# Mutating a minibinder against a bacterial SDR family oxidoreductase

The target was a bacterial SDR family oxidoreductase, with this sequence: MSADQFYKTYLVSGASRGIGRAISERLLAADCRVVGIGRHFDATLGEHPGFDPVALDLSQLDELPDQFKLLRKRFPVIDGVICVAGYGRFGSLEQFSHQQIRALIDLNLTSQILLAAAFLPALKRQGHGNLLFIGSEAALSGGRNGAVYCASKFALRGFAQSLREECSASGVRVGIVNPGMVATDFFQALEFRPGSSSEQHLTPQDVADAVWLMLNARQGAVVDEINLSPQKRVIEFGRPDSGPADEERGPRKRN

The starting design was a 65-residue minibinder: MTREERKAEARREYERSESQLARVEDSYRRYEAAGTLNEDQRQFHAMAITYLQILMAELEEEMAQ

Predicted starting complex, target first:
Amino acid sequence: MSADQFYKTYLVSGASRGIGRAISERLLAADCRVVGIGRHFDATLGEHPGFDPVALDLSQLDELPDQFKLLRKRFPVIDGVICVAGYGRFGSLEQFSHQQIRALIDLNLTSQILLAAAFLPALKRQGHGNLLFIGSEAALSGGRNGAVYCASKFALRGFAQSLREECSASGVRVGIVNPGMVATDFFQALEFRPGSSSEQHLTPQDVADAVWLMLNARQGAVVDEINLSPQKRVIEFGRPDSGPADEERGPRKRN
Amino acid sequence: MTREERKAEARREYERSESQLARVEDSYRRYEAAGTLNEDQRQFHAMAITYLQILMAELEEEMAQ
């Protein structure tokens, strides 16, 4: 495949669904090549001519250095890396096993550090490029029962800040997006959902647009951090009957 | 709206959010115990818990004005 057909080439982790998929789709729509890391890809994305699917489990830390070395050989020119992987786990600290603690840190933090470390030398040799992370509002404020999860997100934010300083002289831009609650298909099996009107939730596209803004800033400017939240903070519970018009929303929202 | 009316509204919203947080946390515990959460659903629970805790902290500040 000829790289001359694409505006830029980006590596996106967590690319198969959710926020990572939305970022991949946004980049493809802008005529970028996307190398997408994920476990499984459907045909719509996986067969897109600008998309290169890479089946890889980011939780398997011991395998990652060798797998990333193969990726660097296969894709020697990458204009940026966008790191998306992660999951949450909540509970009082004494209820966590040591395996649960390690697994959360391994995926949310260590895997992203390894991904960044694998590609940063090439970005620095180019003298330009982007290294972006998707954090969370949990990177900004610690909450009850979230000690390990919040620690992983705070650490990711701190890691991005330190790399930003290291990369100033090299021309590599480093940033992080910290979204609030994003409406994804994952809530369909759950007892709650984001608020149903467009002002009451973020979309994966909102996060993708923030990433696009960071990637397309003038080369002399770096967007260090974007914090996104919905205009109105609404979570809905119960049945999805005629709509979310119950009193819990408050009178002002109805008018 | 007067300052007293704003504080009363913030208190009602805080109490609603506190109840919602308890429900999300209970949902998480039940599904976790049953072993029925995939990693994406875990992330969605985490986003909801974080969101409600931040909202409650903001409402506490408003009630303290």

The site on the target combined greasy residues, including Phe90, Phe186, Leu190, Phe192, Ile235 and Phe237, with positive charges at Arg17, Arg89, Arg144 and Arg233. The binder's second helix made most of the contacts, supported by its first.

All structures and binding effects described here came from computational prediction, not from experiments. Each candidate carried mutations in the binder and was compared with the reference, the best design up to that point.

## Glu39 to Asp and Asp40 to Met

This pair ranked lower, and the starting design remained the reference. In the second helix, Glu39 had rested against target Tyr87, while Asp40 had touched target Phe186 and formed a salt bridge with Arg17. Methionine cannot replace that charge, a possible cause, but the candidate had no reliable modelled position to inspect.

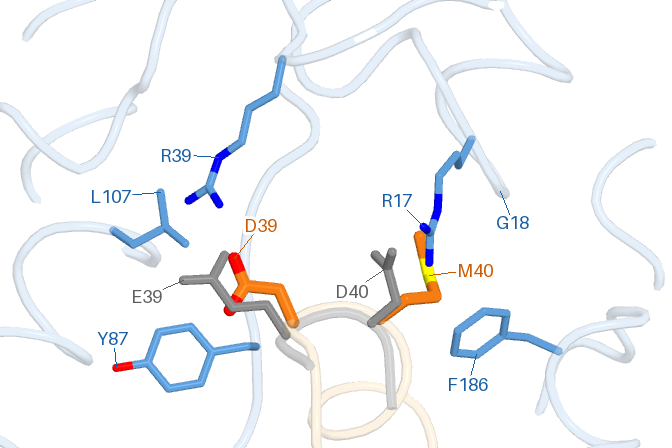
Glu39 to Asp and Asp40 to Met near target Arg17, Tyr87 and Phe186, with old side chains gray, new ones orange and target residues blue. These views use one predicted model apiece and draw its polar contacts as dashes; the description keeps to bonds found in a majority of the models.

## Arg42 to Tyr

Tyrosine here gave a predicted gain and was kept. The arginine had touched target Tyr87 but sat close to the equally positive Arg89. Tyrosine lay against both and hydrogen-bonded to Arg89, so it probably turned a repulsion into an attraction.

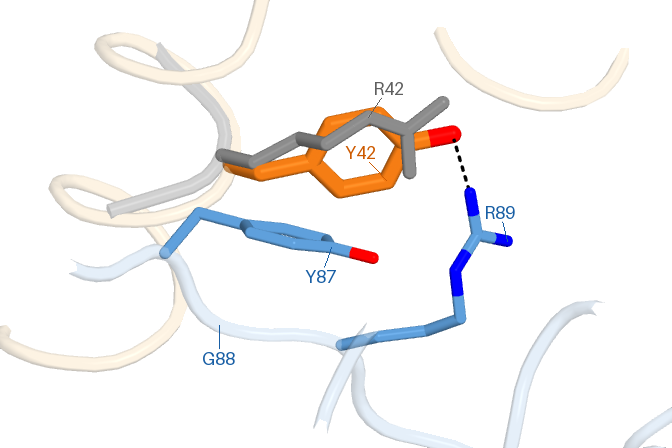
Arg42 to Tyr beside target Tyr87 and Arg89.

## Gln43 to Glu

Predicted affinity was higher with glutamate, which joined the reference. It preserved the glutamine's hydrogen bonds to target Tyr149 and the Gly88 backbone, and added a salt bridge to Lys153. Gaining a complementary charge with almost no change of shape was the likely benefit.

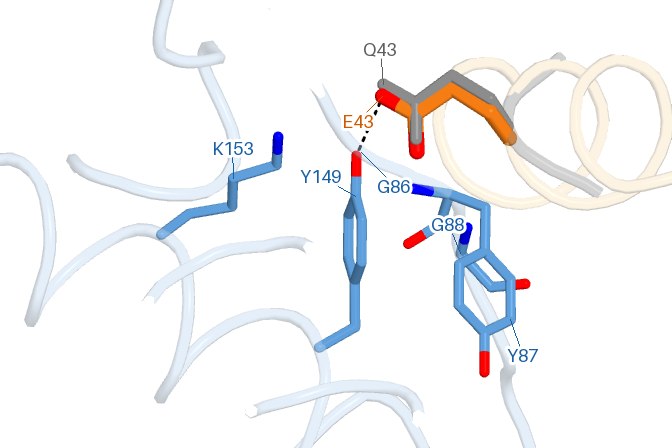
Gln43 to Glu among target Gly88, Tyr149 and Lys153.

## Ser19 to Tyr, Gln41 to Tyr, Ala46 to Val and Leu52 to Trp

Together these brought a large predicted loss and were dropped. Ser19 had made no lasting contact and Gln41 only glancing ones, but Ala46 had fitted against target Gly88, Phe90 and Tyr149, and Leu52 against Ile235. Every replacement was bigger, which suggested crowding, although no dependable complex emerged to show where.

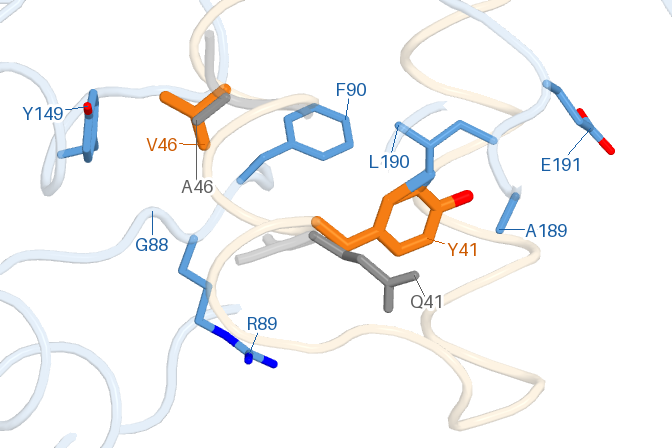
Ala46 to Val and Gln41 to Tyr near target Phe90, Tyr149 and Leu190.

## Tyr42 to His and Met47 to Lys

This candidate ranked lower and was set aside. Histidine still touched target Tyr87 but lost the tyrosine's contacts with Gly88 and Arg89. Lysine gave up the methionine's packing on target Met181 and Val182 and only grazed its neighbours. Burying a charge without a partner is usually costly, but either mutation could have been responsible.

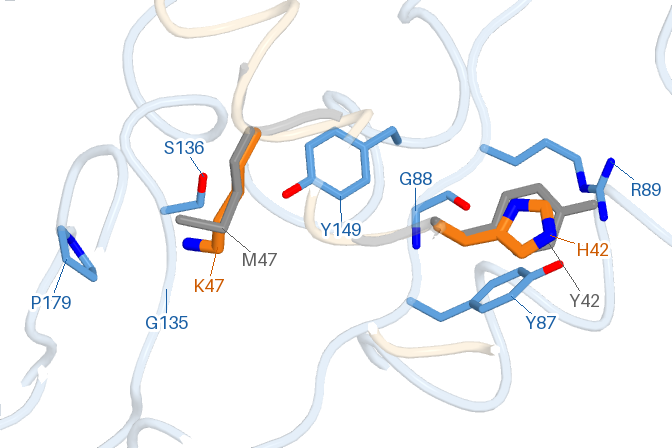
Tyr42 to His and Met47 to Lys near target Tyr87, Arg89 and Tyr149.

## Glu43 to Asp and Ala46 to Gly

The two mutations were predicted to diminish binding sharply, and neither was kept. The binder could not be placed with confidence, so any explanation was tentative. Aspartate may have been too short for the glutamate's target partners, Gly88, Tyr149 and Lys153. Glycine removed the methyl group beside target Phe90 and also tends to destabilize helices.

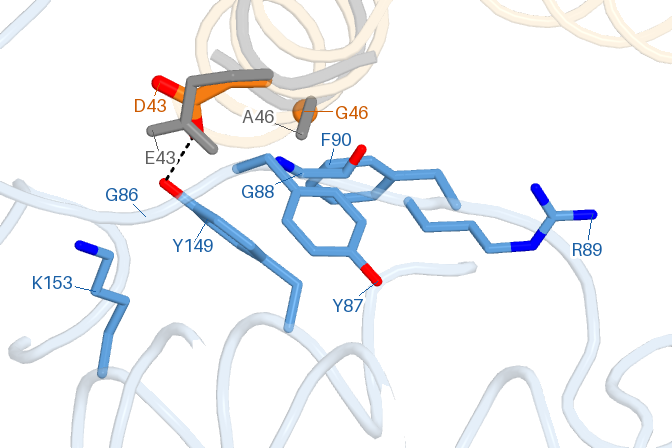
Glu43 to Asp and Ala46 to Gly near target Phe90, Tyr149 and Lys153.

## Gln20 to Met and Ile49 to Met

The double methionine candidate ranked higher and became the reference. In the first helix, Met20 traded a hydrogen bond to the target's Ile235 backbone for packing on that residue, and still touched Phe237. Met49 met target Phe90 as isoleucine had. Elsewhere, binder Glu25 gained a salt bridge to target Arg144, so the improvement had several possible sources.

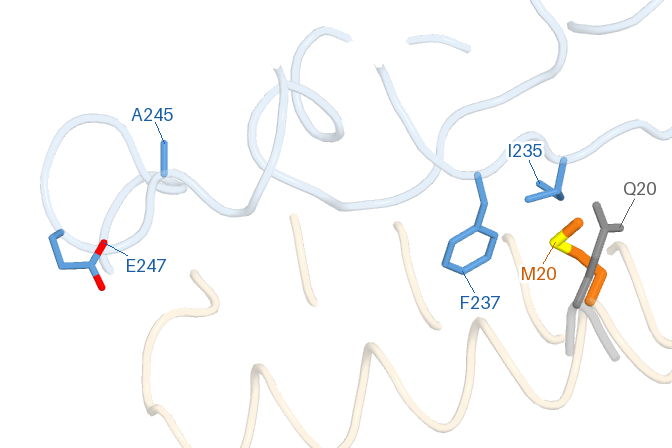
Gln20 to Met beside target Ile235 and Phe237.

## Val24 to Trp and Gln41 to Met

Predicted affinity was far lower, with no trustworthy bound arrangement, and the pair was discarded. Val24 had nestled against target Phe192 and Phe237, and Gln41 against Leu190. Tryptophan may have been too bulky for the valine's space, though its effect was not separated from the methionine's.

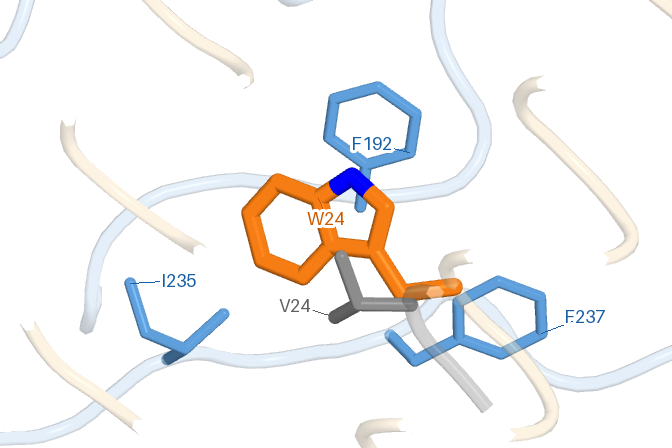
Val24 to Trp beside target Phe192 and Phe237.

## Thr50 to Ile and Tyr51 to His

This combination was predicted to boost binding and was carried forward. Ile50 kept the threonine's contact with target Ala138 and added Phe90, a natural partner for a nonpolar side chain. The smaller His51 lost target Pro230 and a hydrogen bond to Gln200, but retained Met181, Arg233, Ile235 and the hydrogen bond to the Val234 backbone. Neither mutation could be credited alone.

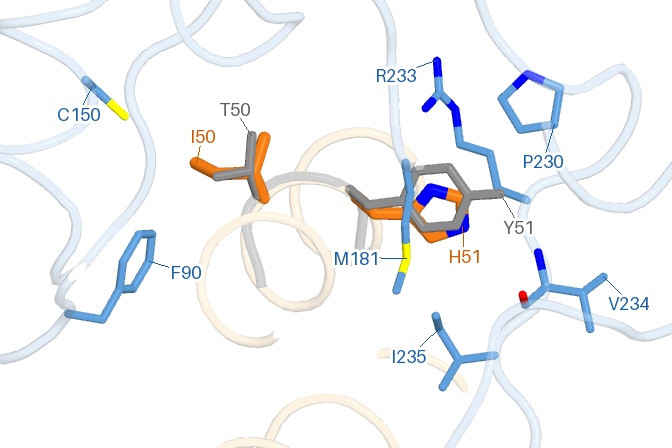
Thr50 to Ile and Tyr51 to His near target Phe90, Met181 and Val234.

## Arg23 to Ile and Gln53 to Ser

A large predicted loss followed, leaving the reference unchanged. Arg23 had lain against target Phe237, while Gln53 had touched Gly143 and Arg144 and hydrogen-bonded to the latter's backbone. The shorter replacements may have fallen short of these partners, but the modelled complex was too uncertain to tell.

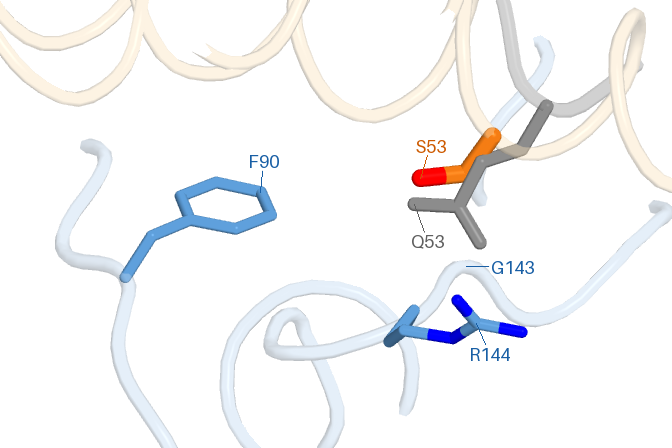
Gln53 to Ser near target Gly143 and Arg144.

## Met20 to Leu

Leucine ranked about the same, so methionine stayed. The new side chain touched target Phe237 but no longer Ile235, suggesting that the Ile235 contact contributed little from this position.

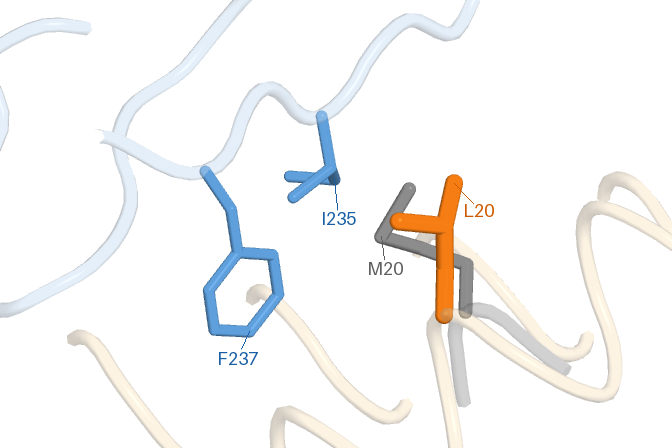
Met20 to Leu beside target Ile235 and Phe237.

## Leu55 to Val

Predicted affinity was lower with valine, and leucine was retained. Both touched target Arg233, so the contacts did not explain the result. Valine's shorter reach or weaker preference for helices may have mattered.

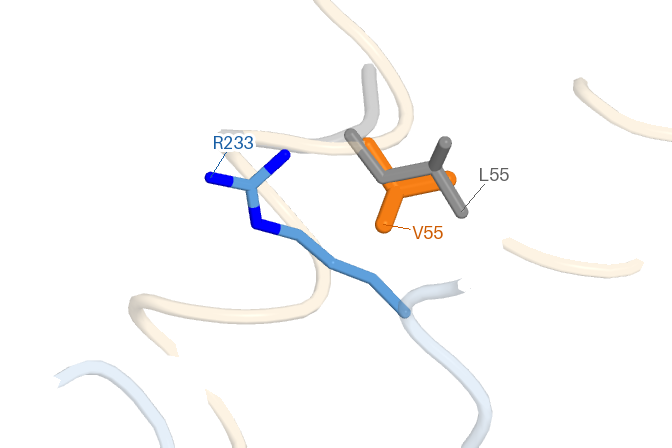
Leu55 to Val beside target Arg233.

## Leu37 to Phe and Gln53 to Arg

The pair ranked far lower and was not adopted. In the binder's loop, Leu37 had brushed target Leu190, whereas phenylalanine found no consistent partner. Arg53 lost the hydrogen bond to the target's Arg144 backbone and brought positive charge close to that arginine, a plausible penalty. Binder Glu43 also lost its salt bridge to target Lys153.

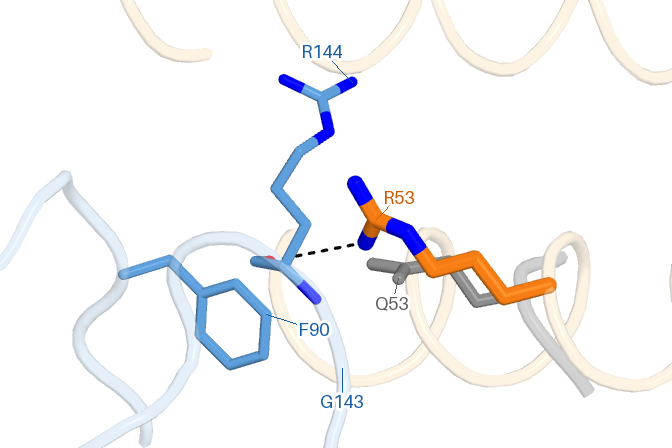
Gln53 to Arg near target Gly143 and Arg144.

## Phe44 to Leu

This mutation left predicted affinity essentially unchanged, and phenylalanine stayed. Leucine kept target Phe187 and Leu190 and picked up Phe186, while losing Met181, Phe192 and Pro194. The ring's wider reach apparently gave no net advantage.

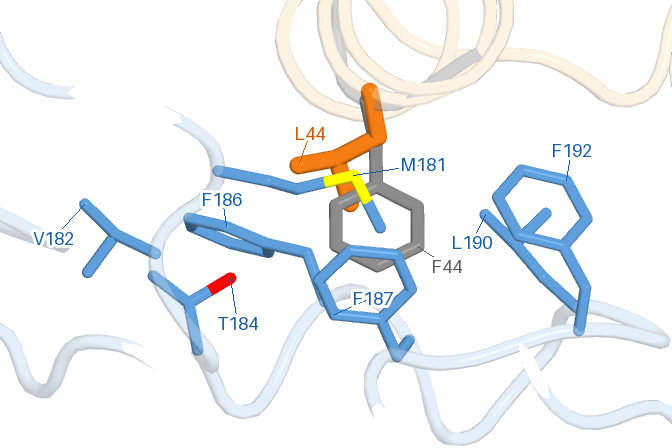
Phe44 to Leu among target Phe186, Phe187, Leu190 and Phe192.

## Glu32 to Asn and Met47 to Phe

These mutations produced a predicted loss and were left behind. Asn32 reduced a salt bridge with target Arg89 to a hydrogen bond. Phe47 touched target Ser136 in place of the methionine's Tyr149 and Gly180. Either the missing charge or a poorer fit of the rigid ring could have accounted for it.

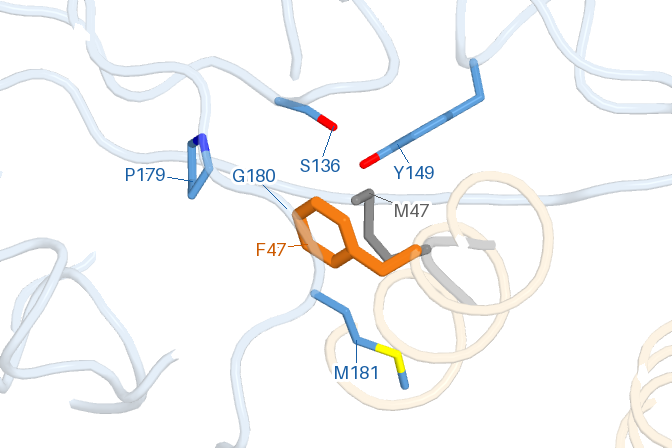
Met47 to Phe near target Ser136, Tyr149 and Gly180.

## Gln41 to Tyr

On its own, this mutation ranked lower, so glutamine remained. Tyrosine kept target Leu190 and reached Pro251, but binder Tyr28 lost its hold on target Phe90, and binder Tyr31 its hydrogen bond to the target's Ala189 backbone. The ring may have displaced the first helix, and may have contributed to the earlier four-mutation loss.

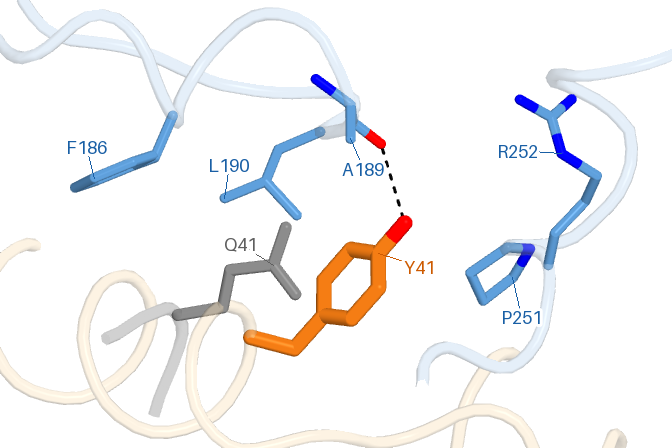
Gln41 to Tyr near target Leu190 and Pro251.

## Met20 to Asp, Tyr31 to Arg, Glu39 to Arg and Phe44 to Ala

Predicted affinity was higher, and all four entered the reference. Asp20 kept target Phe237 but not Ile235. Arg31 preserved the tyrosine's contacts with target Ala189 and Leu190 and formed a salt bridge with Glu191. Ala44 touched only target Phe186 and Phe187.

Binder Glu39 had paired with the target's own Arg39. Its arginine replacement faced that like charge, but gained a salt bridge to target Asp57, a hydrogen bond to Ser59 and packing on Leu107. The new polar contacts may have outweighed the losses, which included the link from binder Glu43 to target Lys153, but no mutation was tested separately.

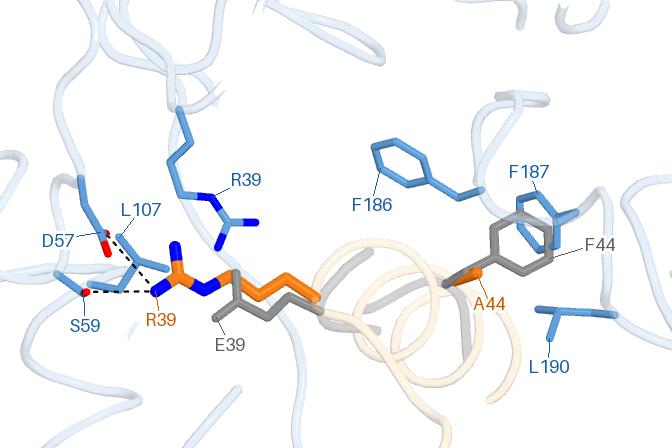
Glu39 to Arg and Phe44 to Ala near target Arg39, Asp57, Ser59, Phe186 and Phe187.

## Tyr28 to Leu, Arg30 to Met, Arg39 to Leu and Ile50 to Leu

This set brought no clear predicted gain or loss, and the reference stood. Leu28 lost the tyrosine's backbone hydrogen bond to target Phe90 and scarcely reached it, Met30 lost the salt bridge to target Glu191, and Leu39 kept only target Tyr87. Leu50 added target Glu137 to Phe90 and Ala138. Gains may have offset losses, or those polar contacts may have mattered less than they appeared to.

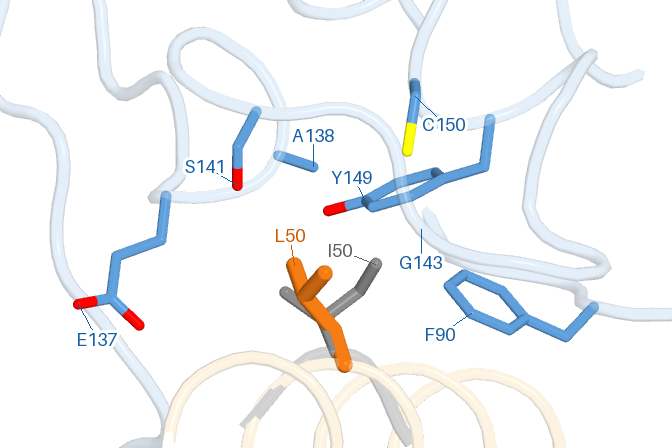
Ile50 to Leu near target Phe90, Glu137 and Ala138.

## The final design

The best design was the candidate that introduced Asp20, Arg31, Arg39 and Ala44, having inherited Tyr42, Glu43, Met49, Ile50 and His51. It ranked far higher than the start, and its interface was predicted with confidence.

Its sequence was: MTREERKAEARREYERSESDLARVEDSYRRREAAGTLNRDQYEAHAMAMIHLQILMAELEEEMAQ

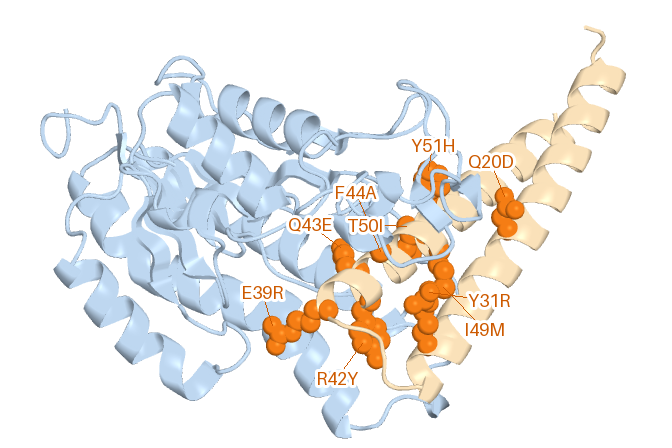
The final complex, with the target pale blue, the binder pale orange and side chains that differ from the start as orange spheres.

## What this target wanted from a binder

The clearest predictions, from single mutations, favored three features in the binder's second helix: tyrosine at 42 beside target Arg89, glutamate at 43 beside target Tyr149, and leucine over valine at 55. They disfavored tyrosine at 41.

Grouped mutations gave less certain guidance. They favored keeping binder Val24 and Ala46 compact against the target's aromatic rings, a flexible Met47, and nonpolar residues at 49 and 50 against target Phe90. They also supported acids at binder 32 and 40, facing target Arg89 and Arg17, and Arg31 facing target Glu191. Binder His51 and Gln53 supplied hydrogen bonds to the target backbone. Binder positions 20, 39 and 44 appeared more tolerant.

The predictions argued against extra bulk at binder 24 and 46, shortened side chains at 43 and 53, and positive charge at 42, 47 or 53, where it had no acidic partner.